User: The target is an N-acetyltransferase domain-containing protein, possibly just one domain of it, and the binder is a nanobody.

Target: MQKQRAAAGNSNRNPSRVATVQRGSGPGSVVLRRFDPSLDSYEQLTAMLHRAFAKLGMMGLNCLCVGQTSSATRKRARSGDCFVAVCGGEVVGTMTLYARDAESLCEHYRVENVATLRQFGVEPAWQSRGIGKSLIAFAEHWAATRGYAQLALDTPYPATHLLDFYRSQGFRMVDVMRFPDRDYDSAILSKPPVAARTLASWSRRLELPCPTFPRAA

Starting nanobody: EVQLQASGGGLVQAGGSLRLSCAASGSIISLLRMAWYRQSPGKERELVAKSFGDVKFYADSVKGRFTISNDAAKNTVDLQMNSLKPEDTAVYYCNAYARPKGLPPGQSQDVWGQGTQVTVSS

Computed backbone of the complex, before any changes:
């Protein structure tokens, strides 16, 4: 929420005035950076992923992130390039990016120059504030600067809200398949990545307002 | 159950054309993907083209020469093969990812048809 009407009693007619966004808990910005074990906790990341995927679990979908252990989270994160979105010292979003997966049962993931985005979640109290879109934009930058032709992911086919979200981000469905031990079809989504969205590095600070009243689960 | 029947193979001279057709039949609730694969002697089976509604994909070796089209009302998928080369000689297999009657949403299956031989003479 960067929409501030903070200019007191006056409209936005005076652009030379700098308005400070001040709400009870103090302002902060969201930082996108690599996961760092000296700063971050796989246990806390796992708990956040469980909360982020809880809606899918309530729909009866047995996605890995619904109930995976912290050991599984660590193994998955370490086999790729794990990024976090941090506000006020707390991780509010994450994703892990991977190069080609030559051993995947998914044919699209085996294609040369296809990168994948996995273990992607945003803390529920922070959803709908652009963090997910910012993580995807960074993932595109990451893939494009490394020469990948496609950035791909999978999501449950029955999760139409996620299909709609990814479609709004320019992804298109390229396959439908069922991974082992899943009780749902997975939609395989892909798009050509774009690097031109920002000139800043992947560690660029995002200017998003911190919430003044985080909703406890 | 769900069955696939492929047709249209045969012998053709290099530069010629063939049209393969694949029809899905049986008690089908949804038909999510239809595809054509091929297998040349001594090689692994490879994807040629696949269709998900209006979204289509082609192997690099056939782009611009082959066209996949589907008719959802008839549960068919066709492969128009133009400018055929001897390298296109293979057994062509139809494939579908379908949910037959009785399976819940999200519980689809891969179904394979019998192969049809395409031979391109030089």
């Amino acid at each position: 929420m960067q929409k501030q009407r903070a200019a007191a009693g006056n409209s936005n007619r005076n652009p030379s005035r700098v308005a400070t966004v001040q709400r009870g808990s103090g302002p902060g910005s969201v930082v996108l950076r690599r996961f760092d074990p000296s700063l971050d906790s796989y246990e806390q990341l796992t708990a956040m992923l469980h909360r982020a995927f809880a809606k899918l679990g309530m729909m009866g979908l047995n996605c890995l992130c619904v109930g995976q252990t912290s050991s599984a989270t660590r193994k998955r994160a370490r086999s790729g390039d794990c990024f976090v979105a941090v506000c006020g010292g707390e991780v509010v979003g994450t994703m892990t990016l991977y190069a080609r997966d030559a051993e995947s049962l998914c044919e699209h993931y085996r294609v040369e120059n296809v990168a994948t985005l996995r273990q992607f979640g945003v803390e529920p109290a922070w959803q709908s504030r652009g963090i997910g879109k910012s993580l995807i934009a960074f993932a595109e930058h990451w893939a494009a600067t490394r020469g990948y032709a496609q950035l791909a992911l999978d999501t449950p086919y029955p999760a139409t809200h996620l299909l709609d979200f990814y479609r709004s981000q320019g992804f298109r469905m390229v396959d439908v398949m069922r991974f082992p031990d899943r009780d749902y079809d997975s939609a395989i989504l892909s798009k050509p990545p774009v690097a031109a969205r920002t000139l800043a590095s992947w560690s660029r600070r995002l200017e998003l307002p911190c919430p003044t009243f985080p909703r406890a689960a | 159950e769900v069955q696939l029947q492929a047709s249209g193979g045969g012998l053709v001279q290099a530069g010629g054309s063939l049209r393969l057709s694949c029809a899905a039949s049986g008690s089908i609730i949804s038909l999510l993907r239809m595809a054509w694969y091929r297998q040349s002697p001594g090689k692994e089976r490879e994807l040629v083209a696949k269709s998900f509604g209006d979204v289509k994909f082609y192997a690099d070796s056939v782009k611009g020469r082959f066209t996949i089209s589907n008719d959802a009302a008839k549960n068919t998928v066709d492969l128009q093969m133009n400018s055929l080369k001897p390298e296109d000689t293979a057994v062509y297999y139809c494939n579908a990812y379908a949910r037959p009657k009785g399976l819940p949403p999200g519980q689809s299956q891969d179904v394979w048809g019998q192969g049809t031989q395409v031979t391109v003479s030089s």

Where is the site?

Expert: It centres on the target's strand from R172 to M177, with loop residues Y157, P158, R178 and D183 to D185, and helix residue E107. Numbering is sequential along each chain, without an antibody scheme. All structures and binding outcomes here are computed, not measured.

User: Can a candidate with L to Q at position 32 and S to I at position 108 out-bind the starting nanobody?

Expert: No, it is predicted to fall short. Originally, L32 in CDR1 rests against target Y157 and V176, and S108 in CDR3 hydrogen-bonds to target D185. The candidate has no reliable pose. Adding polarity at 32 or removing the hydroxyl at 108 could be responsible.

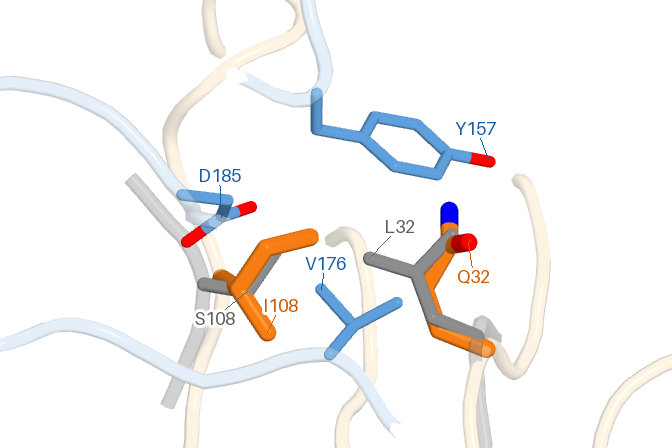
L to Q at position 32 and S to I at position 108, overlaid on the earlier pose near target Y157, V176 and D185, with old side chains gray, new ones orange and target residues blue. Throughout, dashed lines are the polar contacts of just the one model drawn; a bond that most other predictions lack is treated as absent in the text.

User: What do L to I at position 32 and Y to E at position 97 do to binding?

Expert: They weaken predicted binding, and the placement becomes uncertain. Y97 in CDR3 lies against target V176, M177 and D185, hydrogen-bonding to the last. Glutamate would replace that ring with a negative charge near an aspartate, a plausible cost.

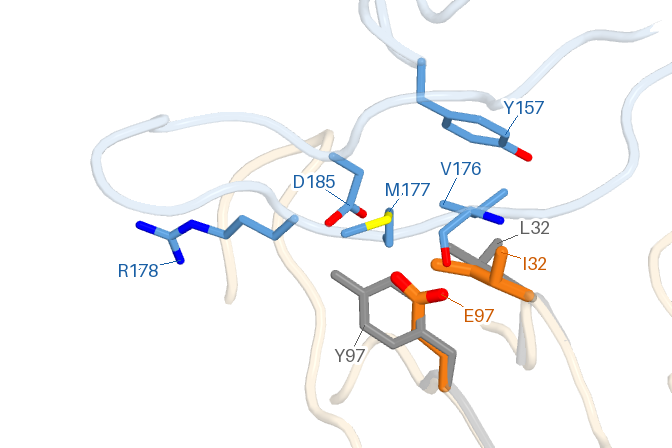
L to I at position 32 and Y to E at position 97, overlaid on the earlier pose near target Y157, V176 and D185.

User: Any binding penalty from L to I at position 32 with Y to D at position 97?

Expert: Yes, a predicted penalty, again without a dependable pose. Aspartate may face the same repulsion, but both acidic candidates carry I32, so the blame stays unresolved. The start remains the running best.

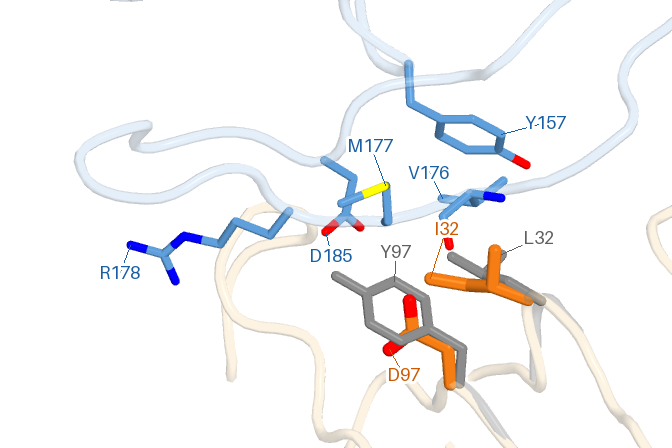
L to I at position 32 and Y to D at position 97, overlaid on the earlier pose near target Y157, V176 and D185.

User: Can V to Y at position 55 with Y to F at position 97 beat the running best?

Expert: Yes, by a large predicted margin, and both carry forward. In CDR2, V55 only grazes target R172 and M173, whereas Y55 sits against target V174, which binder F57 stops touching. F97 gives up the hydrogen bond but keeps the ring's packing and adds target R178. The hydroxyl seems dispensable, though either mutation could drive the gain.

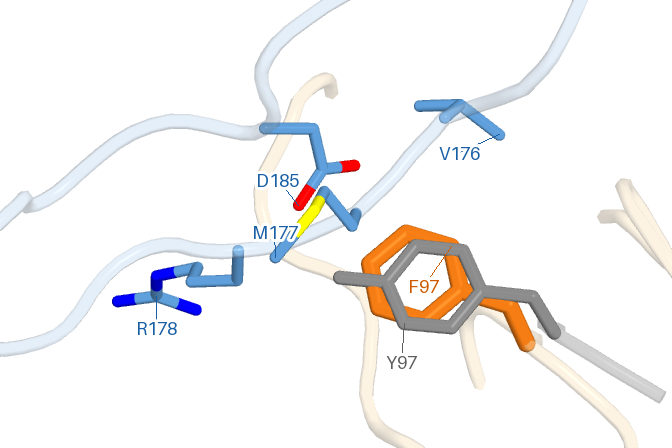
Y to F at position 97, beside target V176, M177, R178 and D185.

User: How do F to Y at position 52 and Y to I at position 55 affect binding?

Expert: They weaken modelled binding sharply, leaving no trustworthy pose. F52 in CDR2 contacts target M173 and V176, nonpolar neighbours that may tolerate a hydroxyl poorly. Losing the Y55 ring from target V174 may also matter.

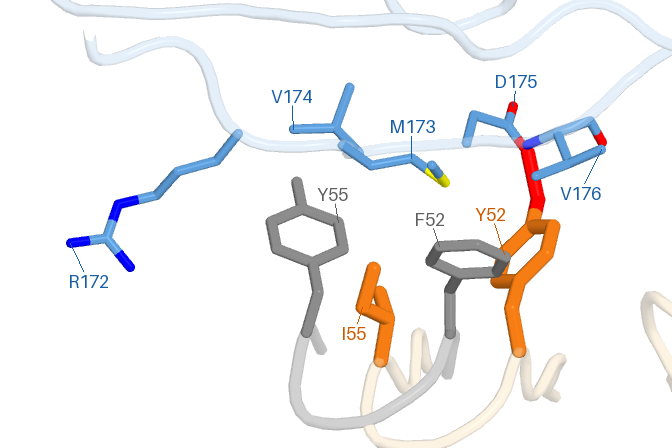
F to Y at position 52 and Y to I at position 55, beside target R172 to V176.

User: Is there a penalty for R to Y at position 33?

Expert: Yes, a large predicted one. R33 in CDR1 forms a salt bridge with target D175 and a hydrogen bond to the backbone of target V176. The candidate cannot be placed reliably, and neutral tyrosine cannot supply the charge pairing, which likely explains the loss.

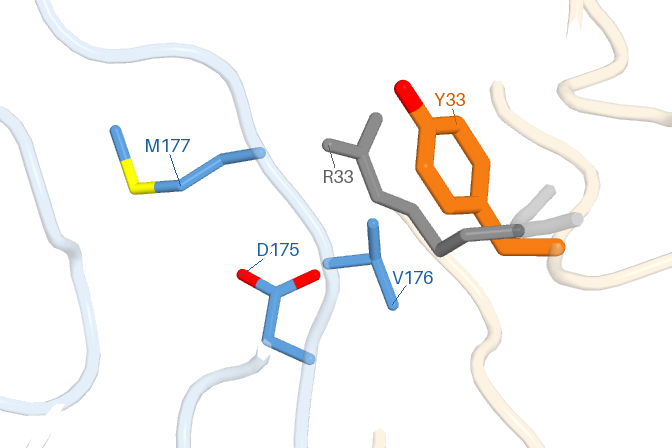
R to Y at position 33, beside target D175, V176 and M177.

User: Can the candidate with F to L at position 52 out-bind the running best?

Expert: Yes, it is predicted to, and L52 is kept. Phenylalanine touches target M173 and V176, while leucine also reaches V174 and D175. The smaller, still nonpolar side chain seems to fit the strand more closely.

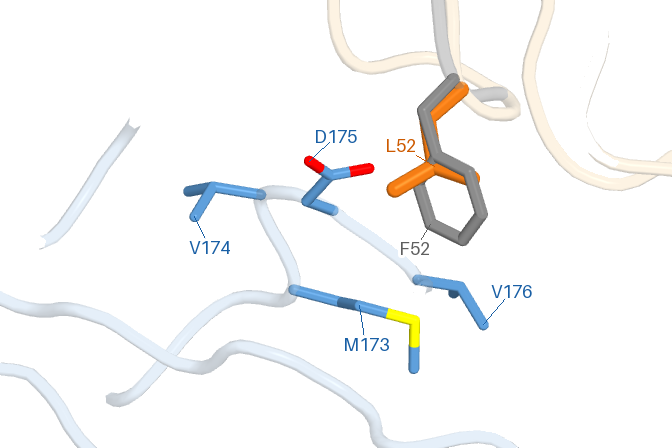
F to L at position 52, beside target M173 to V176.

User: What happens with S to R at position 30 and S to G at position 108?

Expert: Nothing notable; predicted binding holds steady, and neither is kept. Position 30 in CDR1 makes no lasting target contact with either side chain. G108 loses serine's side-chain hydrogen bond to target D185 but retains the backbone one, which may suffice.

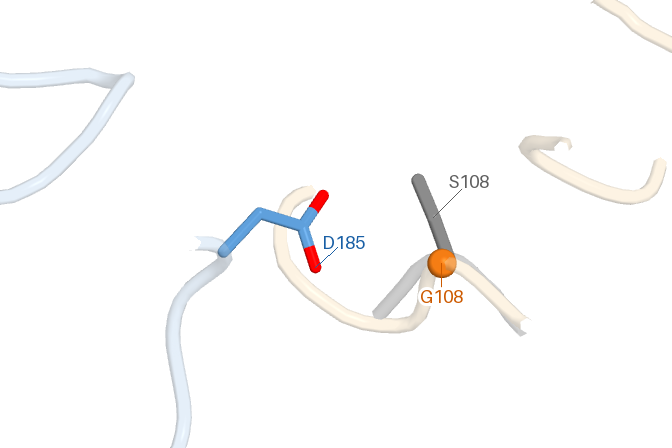
S to G at position 108, beside target D185.

User: Any penalty from L to K at position 32 with S to G at position 108?

Expert: None predicted, and no bonus either, so the running best stands. L32 by now only brushes target Y157, V176 and D185, while K32 packs against the first two and forms a salt bridge with D185. However, G108 again keeps only its backbone bond, and binder F97, G106 and Q107 lose contacts with target R178, D185 and D183, respectively. Gains and losses may cancel.

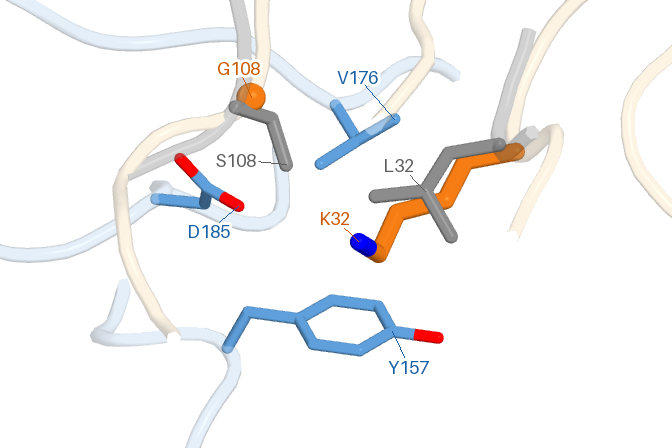
L to K at position 32 and S to G at position 108, beside target Y157, V176 and D185.

User: Can L to R at position 52 improve on the running best?

Expert: No, it falls far short in the predictions. L52 lies along target M173 to V176, while the arginine candidate finds no convincing pose. A long, charged side chain probably suits this largely nonpolar patch poorly.

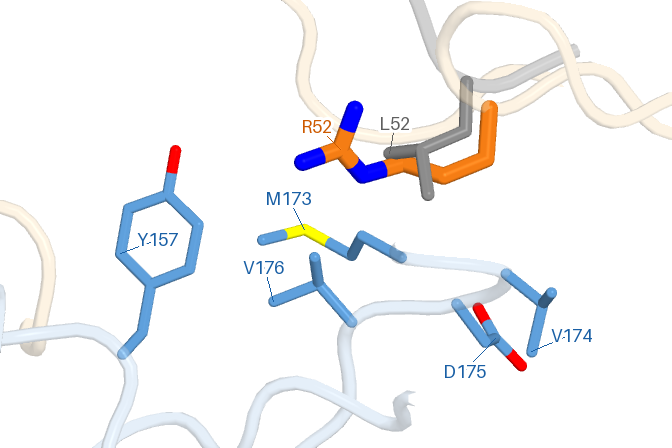
L to R at position 52, beside target Y157 and M173 to V176.

User: What do L to I at position 31 and G to T at position 106 do?

Expert: They strengthen predicted binding, and both carry forward. T106 in CDR3 preserves glycine's backbone-to-backbone hydrogen bond with target D185, adds packing against P158 and Y184, and hydrogen-bonds to the D183 backbone. Binder S108 also gains a backbone hydrogen bond to target R178. Position 31 in CDR1 has no stable target contact before or after, though an indirect contribution is possible.

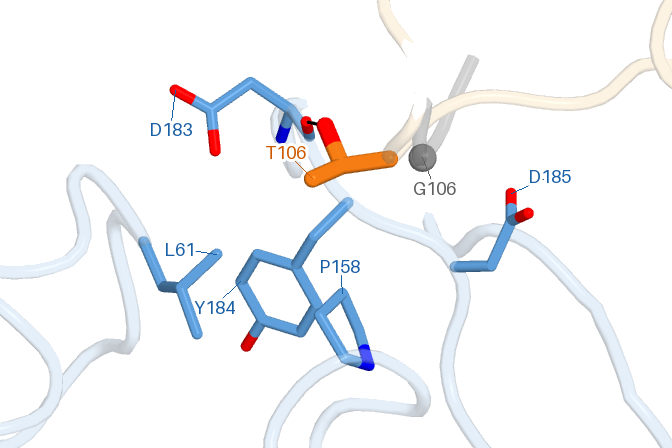
G to T at position 106, beside target P158 and D183 to D185.

User: Does K to T at position 50 carry a penalty?

Expert: Yes, a heavy one is predicted. K50 in CDR2 forms a salt bridge with target D175 and hydrogen-bonds to the backbone of target V174. The candidate's pose is unresolved, but short, neutral threonine probably replaces neither interaction.

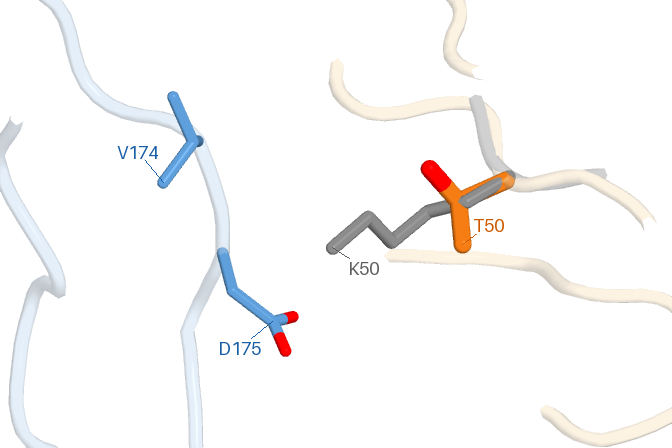
K to T at position 50, overlaid on the earlier pose near target V174 and D175.

User: Can a candidate with Y to M at position 55 and T to N at position 106 out-bind the running best?

Expert: Yes, it is expected to, and it becomes the running best. Position 55 shifts from target R172 and V174 to M173, and binder F57 regains target V174. N106 keeps the contact with target P158 and the D185 backbone bond but loses Y184 and D183. These trades do not clearly explain the gain.

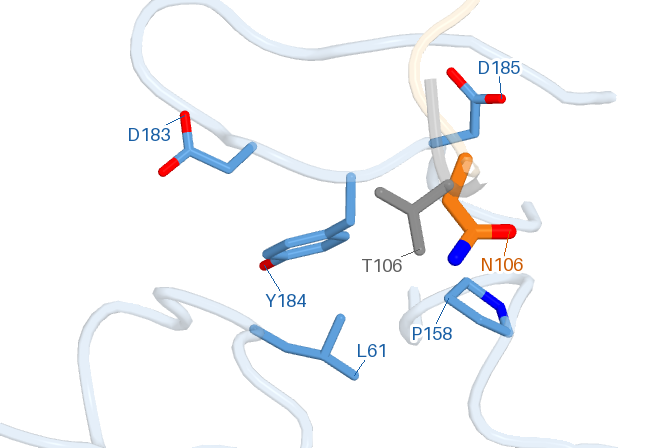
T to N at position 106, beside target P158 and D183 to D185.

User: What does F to K at position 97 do to binding?

Expert: It weakens predicted binding. F97 spans target V176, M177, R178 and D185, while lysine touches only V176. Binder S108 loses its bond to target R178, and a new salt bridge from binder R99 to target D185 apparently cannot compensate.

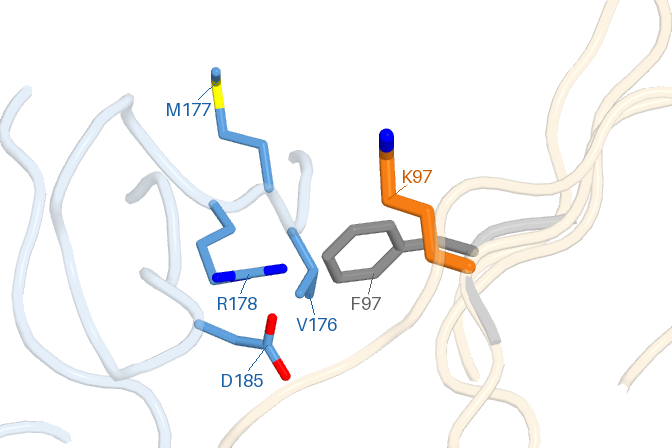
F to K at position 97, beside target V176, M177, R178 and D185.

User: Any penalty from F to L at position 97 with N to I at position 106?

Expert: Yes, a large computed penalty. Of the ring's target partners, L97 keeps only V176. I106 still touches target P158 but loses the backbone bond to D185. Either loss could contribute.

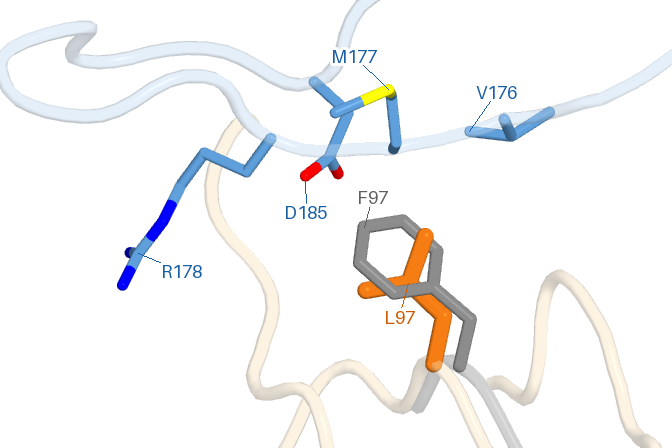
F to L at position 97, beside target V176, M177, R178 and D185.

User: Which design is best overall?

Expert: The one carrying I31, L52, M55, F97 and N106. It has a confidently modelled interface and is predicted to bind far better than the start.

Its sequence: EVQLQASGGGLVQAGGSLRLSCAASGSIISILRMAWYRQSPGKERELVAKSLGDMKFYADSVKGRFTISNDAAKNTVDLQMNSLKPEDTAVYYCNAFARPKGLPPNQSQDVWGQGTQVTVSS

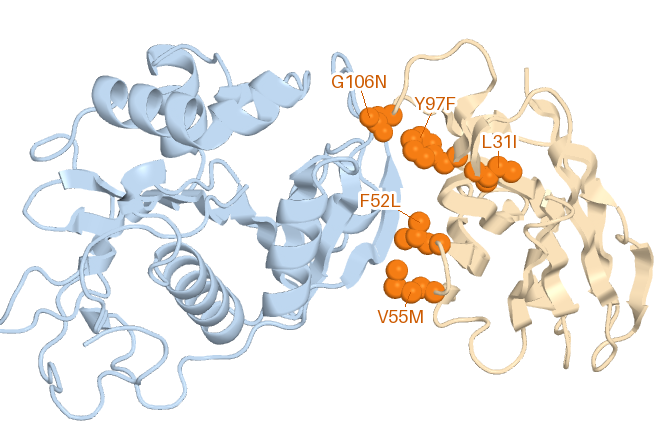
The whole final complex, with the target pale blue, the binder pale orange and side chains that differ from the start as orange spheres.

User: What does this target want from a binder?

Expert: The predictions favor long, positive side chains at binder positions 33 and 50, paired with target D175. Along the target strand, they favor a compact nonpolar leucine at 52 and an aromatic ring at 97, with M55 and F57 adding packing. In the best design, binder positions 106 and 108 hold target D185 through backbone hydrogen bonds, while framework Y37 hydrogen-bonds to target E107.

They disfavor removing either positive charge or putting a charge at 52 or 97, though the evidence against acids at 97 comes from paired mutations. An extra salt bridge need not improve predicted binding when existing contacts are lost alongside it.